Researcher: The binder, an antibody Fv, covers two helices and the neighbouring strands of a YafQ family toxin from an Actinomycetota type II toxin-antitoxin system.

Target: MLRVAYTAKFQRDVKRLKKKHYDLGPLEALIDLVAQNTPEALEELRRRHNMHDLKGEWSGSRECHVANAGDWLVIWRDEDTFVIFQRTGSHDDLFR

Starting design: VH: EVQLVESGGGLVQPGGSLRLSCAASGYTFSTYYLHWVRQAPGKGLEWIGGIQPLTGTTIFSPKFKGRFTISADTSKNTAYLQMNSLRAEDTAVYYCARSGLFWEFVYWGQGTLVTVSS VL: DIQMTQSPSSLSASVGDRVTITCRASSSYEYFFVHWYQQKPGKAPKLLIYSTYILQSGVPSRFSGSRSGTDFTLTISSLQPEDFATYYCQQYFYTSTFGQGTKVEIK

Structure prediction before any mutation:
Amino acid sequence: MLRVAYTAKFQRDVKRLKKKHYDLGPLEALIDLVAQNTPEALEELRRRHNMHDLKGEWSGSRECHVANAGDWLVIWRDEDTFVIFQRTGSHDDLFR
Amino acid sequence: EVQLVESGGGLVQPGGSLRLSCAASGYTFSTYYLHWVRQAPGKGLEWIGGIQPLTGTTIFSPKFKGRFTISADTSKNTAYLQMNSLRAEDTAVYYCARSGLFWEFVYWGQGTLVTVSS
Amino acid sequence: DIQMTQSPSSLSASVGDRVTITCRASSSYEYFFVHWYQQKPGKAPKLLIYSTYILQSGVPSRFSGSRSGTDFTLTISSLQPEDFATYYCQQYFYTSTFGQGTKVEIK
Repeated sequence: MLRVAYTAKFQRDVKRLKKKHYDLGPLEALIDLVAQNTPEALEELRRRHNMHDLKGEWSGSRECHVANAGDWLVIWRDEDTFVIFQRTGSHDDLFR
Repeated sequence: EVQLVESGGGLVQPGGSLRLSCAASGYTFSTYYLHWVRQAPGKGLEWIGGIQPLTGTTIFSPKFKGRFTISADTSKNTAYLQMNSLRAEDTAVYYCARSGLFWEFVYWGQGTLVTVSS
Repeated sequence: DIQMTQSPSSLSASVGDRVTITCRASSSYEYFFVHWYQQKPGKAPKLLIYSTYILQSGVPSRFSGSRSGTDFTLTISSLQPEDFATYYCQQYFYTSTFGQGTKVEIK
């Protein structure tokens, strides 16, 4: 299980979601799934959360959906022994 | 309202075992980490470990791995701390706490006292 | 694992004083953050500041948190009689560790 780190911007994103009264339980479960870093967890992320690699300015980062409903994304970067969570929020929040 | 209630504390002899319970209500028990934190009389806080009840994943402070185990029963909204081979230095108030995403402990129980003495 | 060294162990101050409490992490890491708690005798701890900077709901604005390198600081801008308590920092980087505490006594 990988160690997890959060950027300051991710923490501000989460503060915004809390102000909007989001239930953060699904996000917490997703973060735990990413941190497992097993073939089974990665397959679940691909199949149920639409995980894929980002390109351009986000090259080296990955994205997935937190839940089946709504426009709720998470972006992270894999390091050797860490996962660094970079952003969360709607597509517009993250990409304009 | 989120509530956490510890129970199962008491007097136990050195070498003995004890199981503490943390009954949770007012939130979706299965999706949030629940933690055990202890405090010896007159001393500081000491994190023992946490559990994600949905997956059963446990994370322990290296100090406590081996003698203590954490489990959860999602049908009862209850987490447990099993303590074995107890020593005098395990005398403490034991709290359960529910964390937010960044492991900030917003909600705490009232604590239950464990006394390990001959 | 990361250790948190908290200083001072205790202090005495007067109502109205500016009080600072520091936790030093044993290792540097850019994305490292801490939480701050207040605890009064016989009570469970109460969260004051989370993620180094963010004031918990219902906590007075005289409390603030800051960071310089590996040093994390809790500041009380104007000490009040109800601020007599013990304060703890907590790190969270996969596992968790508390500082040993700082007891604040009112002169």

Modeller: The structures and outcomes here all come from computation, with nothing measured. Numbering runs sequentially along each chain, without an antibody scheme. Binder residues are marked VH or VL.

Researcher: The first step combines VH Y32R and F102R. Y32 hydrogen-bonds to target D23 and touches G25, while F102 lies against Y6, F10, Q11 and V14. What do you anticipate?

Modeller: A large decline in predicted binding, with no reliable pose to inspect. Putting arginine against that mostly nonpolar patch is plausibly costly, but either change could be responsible.

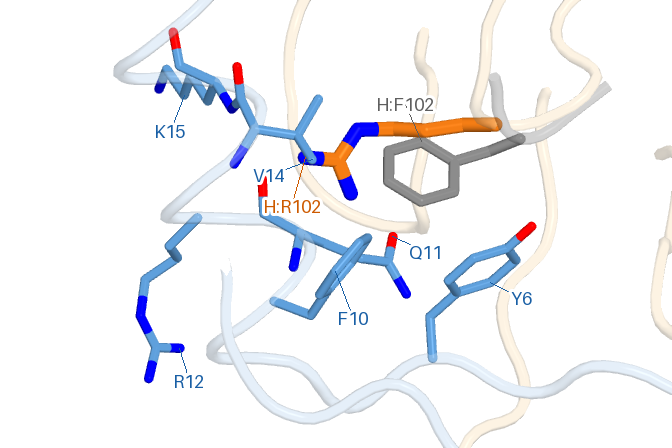
VH F102R overlaid on the earlier pose near target Y6, F10, Q11 and V14, with the old side chain gray, the new one orange and target residues blue. Only one of the repeated predictions is pictured each time, with dashes for its possible hydrogen bonds; a bond that most other predictions lack is treated as absent in the text.

Researcher: VH Y33 hydrogen-bonds to target D32, which VH Q52 only grazes. How would Y33W with Q52N fare?

Modeller: Likely better, so the pair becomes the running best. W33 just brushes target E28, and N52 has no lasting contact. VL S51 settles against target Q11, while VH Y32 loses its bond to D23 and VL Y92 leaves Y6. These contacts do not explain the gain.

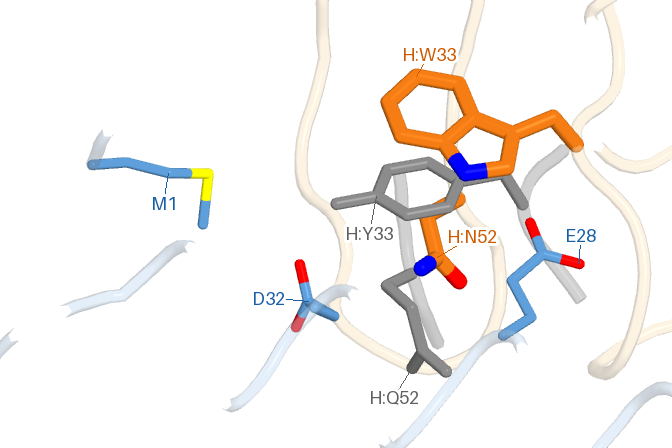
VH Y33W and Q52N near target M1, E28 and D32.

Researcher: VL Y31 rests on target A5, T7 and I84 and hydrogen-bonds to R77; VL I54 touches K15. Does Y31V with I54P bind more tightly?

Modeller: No, less tightly in the prediction. The pose changes, leaving V31 without a steady partner and P54 against target M1. Lost aromatic packing or proline's backbone constraint could be the cause.

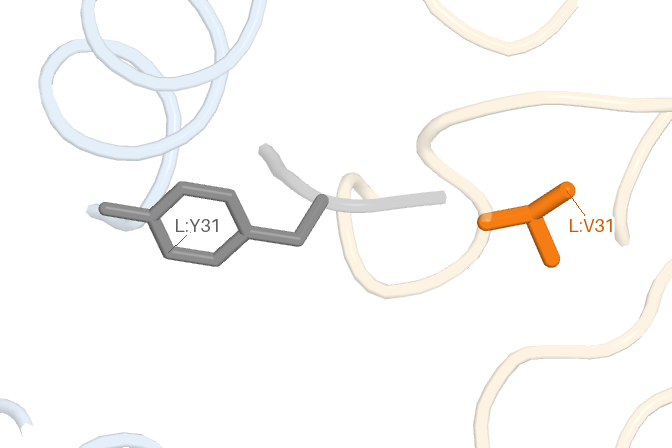
VL Y31V, with the old binder overlaid on the new pose and no target residue near enough to draw.

Researcher: VL F33 covers target T7, A8 and Q11. What is the expected effect of F33E?

Modeller: It is expected to diminish binding. Glutamate only skims A8 and Q11. It probably gives up the ring's broad contact and brings a charge that these neutral residues cannot balance.

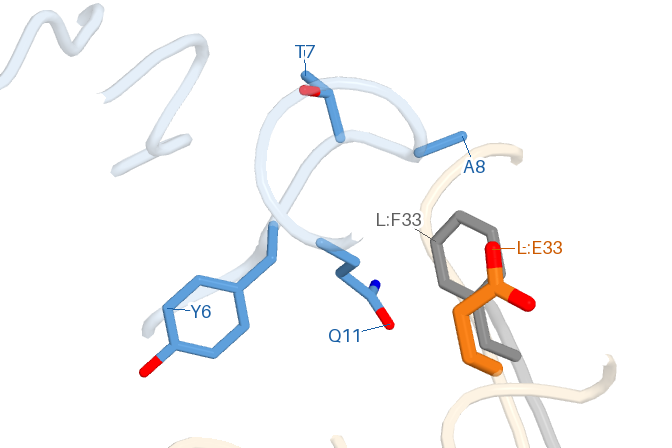
VL F33E near target Y6, T7, A8 and Q11.

Researcher: VH L101 sits against target V14, E28 and I31. Estimate what L101I does to binding.

Modeller: It likely improves binding, and it is kept. I101 contacts target Y6, L24, L27, E28 and I31, with a backbone hydrogen bond to Y6, and VH W33 gains a bond to D32. Branching closer to the backbone seems to fit this hydrophobic patch between the helices better.

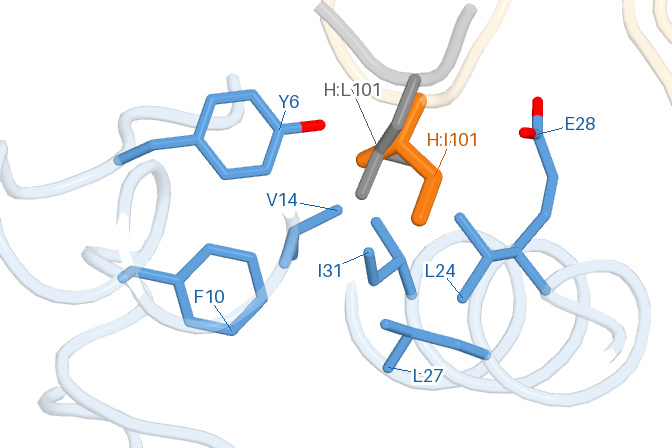
VH L101I among target Y6, V14, L24, L27, E28 and I31.

Researcher: VL I54 leans on target K15, and VL Y94 on R3. How do I54G and Y94D together change binding?

Modeller: They sharply erode predicted binding. D94 stays against R3 and forms a salt bridge, but G54 loses touch with the target and VL S51 no longer packs against Q11. The charge pair apparently cannot make up for losing two bulky side chains, though their shares are unknown.

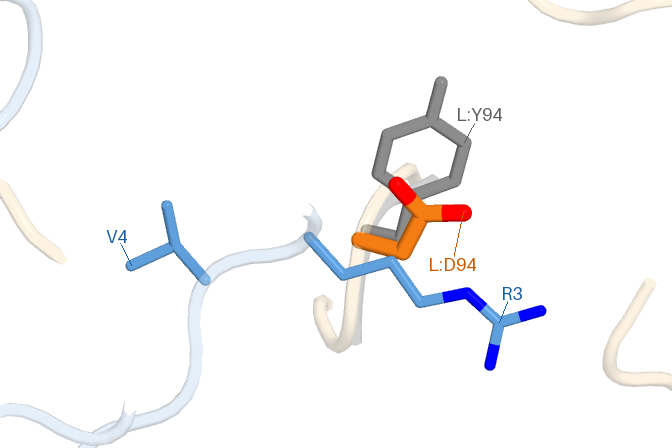
VL Y94D beside target R3 and V4.

Researcher: VL S51 touches and hydrogen-bonds to target Q11. What would you anticipate from S51T?

Modeller: A predicted decline. T51 still touches Q11, but both its hydrogen bond and that of VL Y92 disappear. VL F33 shifts from target T7 and A8 to Y6, and new contacts at G25 and A5 do not compensate. The extra methyl may crowd the polar arrangement around Q11.

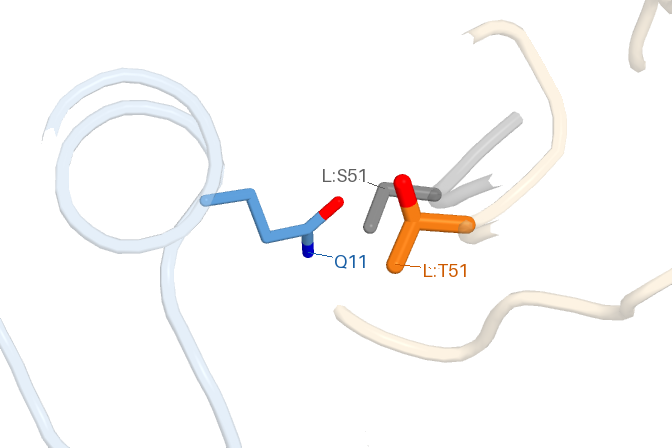
VL S51T beside target Q11.

Researcher: VL F93 now rests on target A5. How would F93L compare with the running best?

Modeller: Likely better, and it is carried forward. L93 contacts target F82, while VL Y31 moves from A5 to Y6. A smaller, more flexible hydrophobic side chain may sit more easily against these strands.

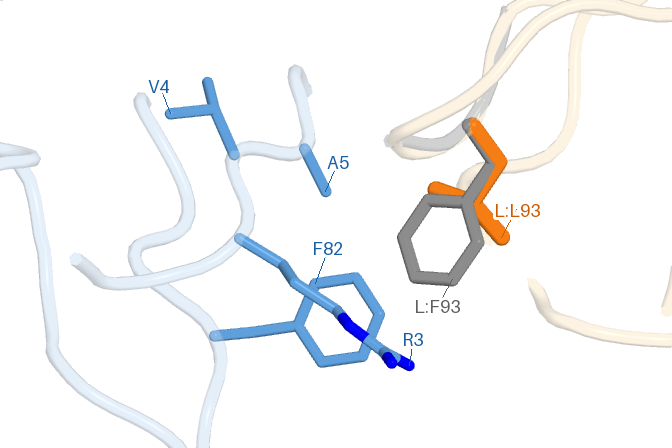
VL F93L near target R3, V4, A5 and F82.

Researcher: In this design VL F33 still covers target T7, A8 and Q11. Does F33E bind more tightly here?

Modeller: No, it is predicted to bind far less tightly. E33 merely grazes Q11. VH W33 gains contact with target E28 and VL Y31 returns to A5, but neither appears to replace the ring's packing.

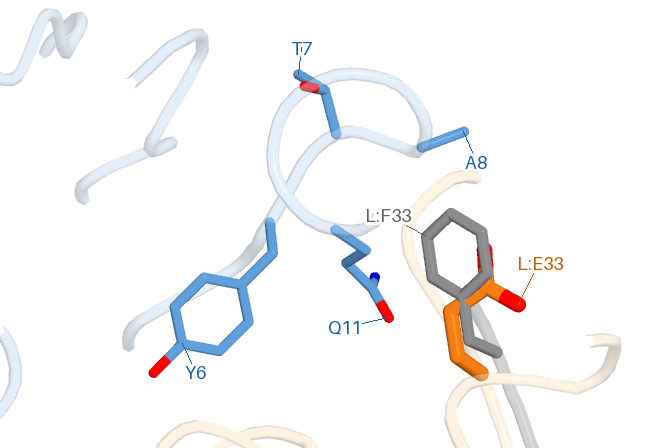
VL F33E near target Y6, T7, A8 and Q11.

Researcher: VH N52 now hydrogen-bonds to target D32, and VL Y94 lies against R3. What is expected of N52K with Y94F?

Modeller: The pair is expected to enhance binding and becomes the running best. K52 forms salt bridges with target E28 and D32, while F94 covers R3, V4 and F82. VH Y32 and the VH I101 backbone also engage E28, although VH W33 loses its bond to D32. Lysine suits the acidic helix face and phenylalanine the partly nonpolar strands, so either or both may help.

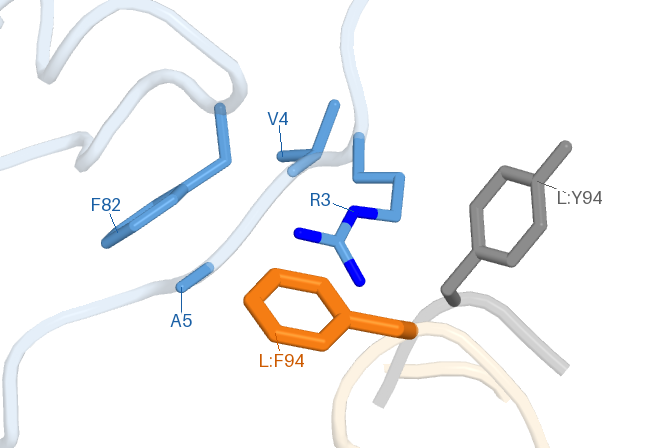
VL Y94F near target R3, V4, A5 and F82.

Researcher: VL I54 still touches target K15. What is your estimate for I54E alone?

Modeller: It likely maintains binding, so the running best stands. E54 keeps the contact and adds a salt bridge to K15. The cost of stripping water from both charges may cancel their attraction.

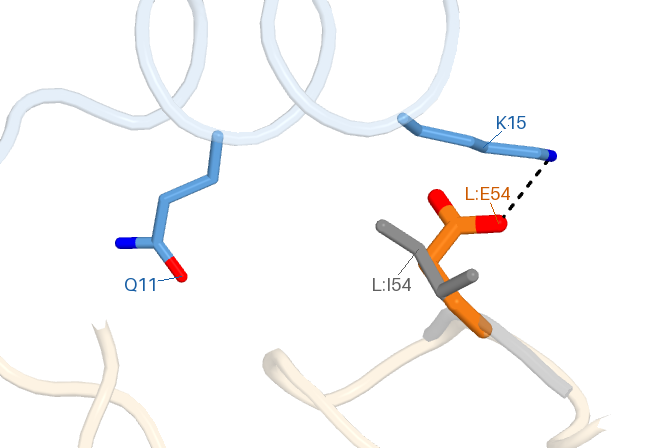
VL I54E near target Q11 and K15.

Researcher: VH T57 touches target M1. How does T57W change binding?

Modeller: It leaves predicted binding about as it is and is not adopted. W57 spreads over target M1, D32 and Q36, with VH I59 also reaching M1 and VH T31 reaching E28. Covering this largely polar edge probably earns little.

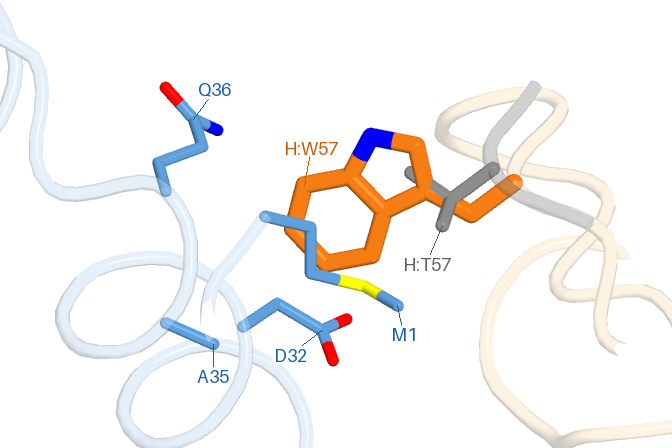
VH T57W near target M1, D32, A35 and Q36.

Researcher: VH Y32 lies against target E28, and VL Y31 against A5 and I84. What do you anticipate from VH Y32N with VL Y31V?

Modeller: A decline in modelled binding. V31 contacts target A5, Y6 and I84, but N32 hardly reaches E28. VH K52 loses its salt bridge to E28 and its packing against D32, and the VH I101 backbone bond to E28 goes too. That suggests a loosened hold on the acidic helix, though valine may contribute.

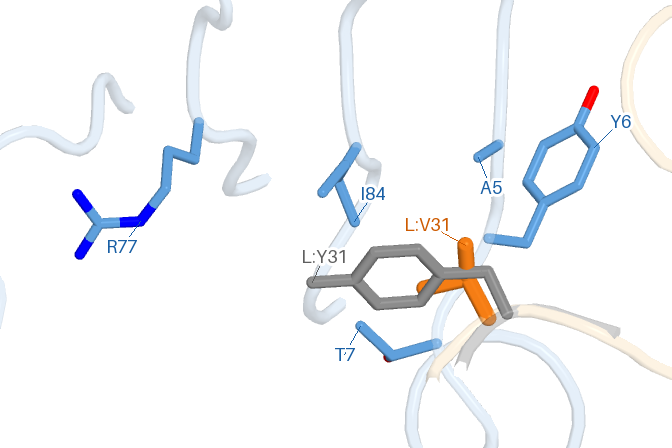
VL Y31V near target A5, Y6, T7, R77 and I84.

Researcher: With VH Y32 against target E28 in the running best, how would Y32K alone fare?

Modeller: Likely on par, so tyrosine stays. K32 lies along E28 and forms a salt bridge, but VH K52 gives up its own, and VH I101 loses its backbone bond to target Y6. One lysine seems simply to take over from the other.

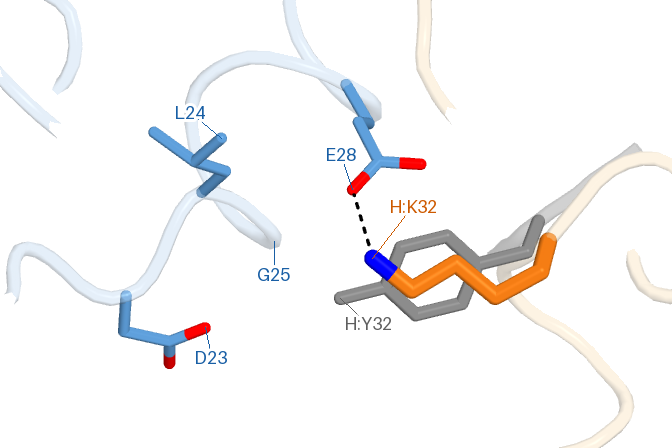
VH Y32K near target D23, L24, G25 and E28.

Researcher: VL Y92 hydrogen-bonds to target Q11. Does Y92T bind more tightly?

Modeller: No, far less tightly by prediction. T92 makes no lasting contact, and VL F94 loses target V4, although VL Y29 picks up F82. Threonine has a hydroxyl too, but is probably too short to deliver it to Q11.

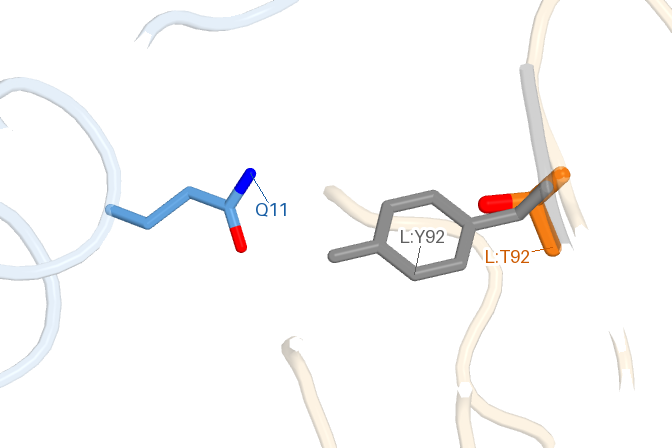
VL Y92T beside target Q11.

Researcher: VL Y31 rests on target A5 and I84. What is the expected effect of Y31W?

Modeller: Essentially no effect on binding is expected, and it is not kept. W31 holds on to I84 and exchanges A5 for T7 and F82, apparently trading one comparable contact surface for another.

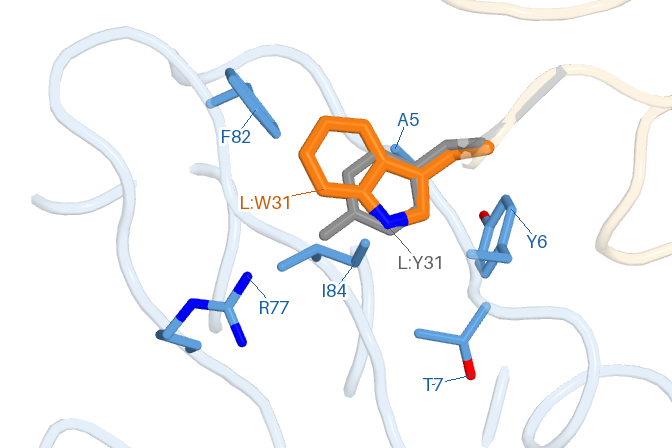
VL Y31W near target A5, T7, F82 and I84.

Researcher: Which design is best overall?

Modeller: The one carrying VH Y33W, Q52K (by way of asparagine) and L101I, with VL F93L and Y94F. Its modelled interface is confident, and it is predicted to bind far better than the start.

Final design: VH: EVQLVESGGGLVQPGGSLRLSCAASGYTFSTYWLHWVRQAPGKGLEWIGGIKPLTGTTIFSPKFKGRFTISADTSKNTAYLQMNSLRAEDTAVYYCARSGIFWEFVYWGQGTLVTVSS VL: DIQMTQSPSSLSASVGDRVTITCRASSSYEYFFVHWYQQKPGKAPKLLIYSTYILQSGVPSRFSGSRSGTDFTLTISSLQPEDFATYYCQQYLFTSTFGQGTKVEIK

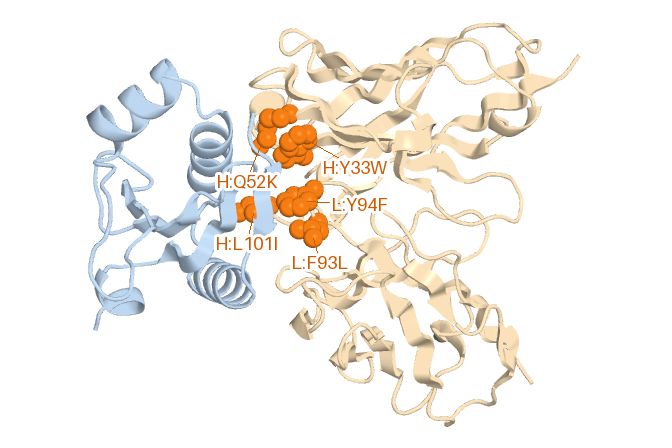
The whole final complex, with the target pale blue, the binder pale orange and side chains that differ from the start as orange spheres.

Researcher: What does this target want from a binder?

Modeller: The predictions favor a hydrophobic centre, with isoleucine at VH 101 against target Y6, L27 and I31, and phenylalanine at VH 102 over Y6, F10 and V14. Around target Q11 they favor an aromatic ring at VL 33 and hydrogen bonds from a small serine at VL 51 and a far-reaching tyrosine at VL 92.

On the strands, the favored design has an aromatic at VL 31, leucine at VL 93 and phenylalanine at VL 94. VH K52 meets target E28 and D32, and VH E104 pairs with K18. The support for K52 and F94 is joint, and E104 is never varied.

The predictions argue against glutamate at VL 33 and threonine at VL 51 or 92. On the evidence of paired changes only, they also discourage arginine at VH 102 and shrinking VL 31 to valine. Extra charge at VL 54 or VH 32, or extra bulk at VH 57, brings no predicted gain.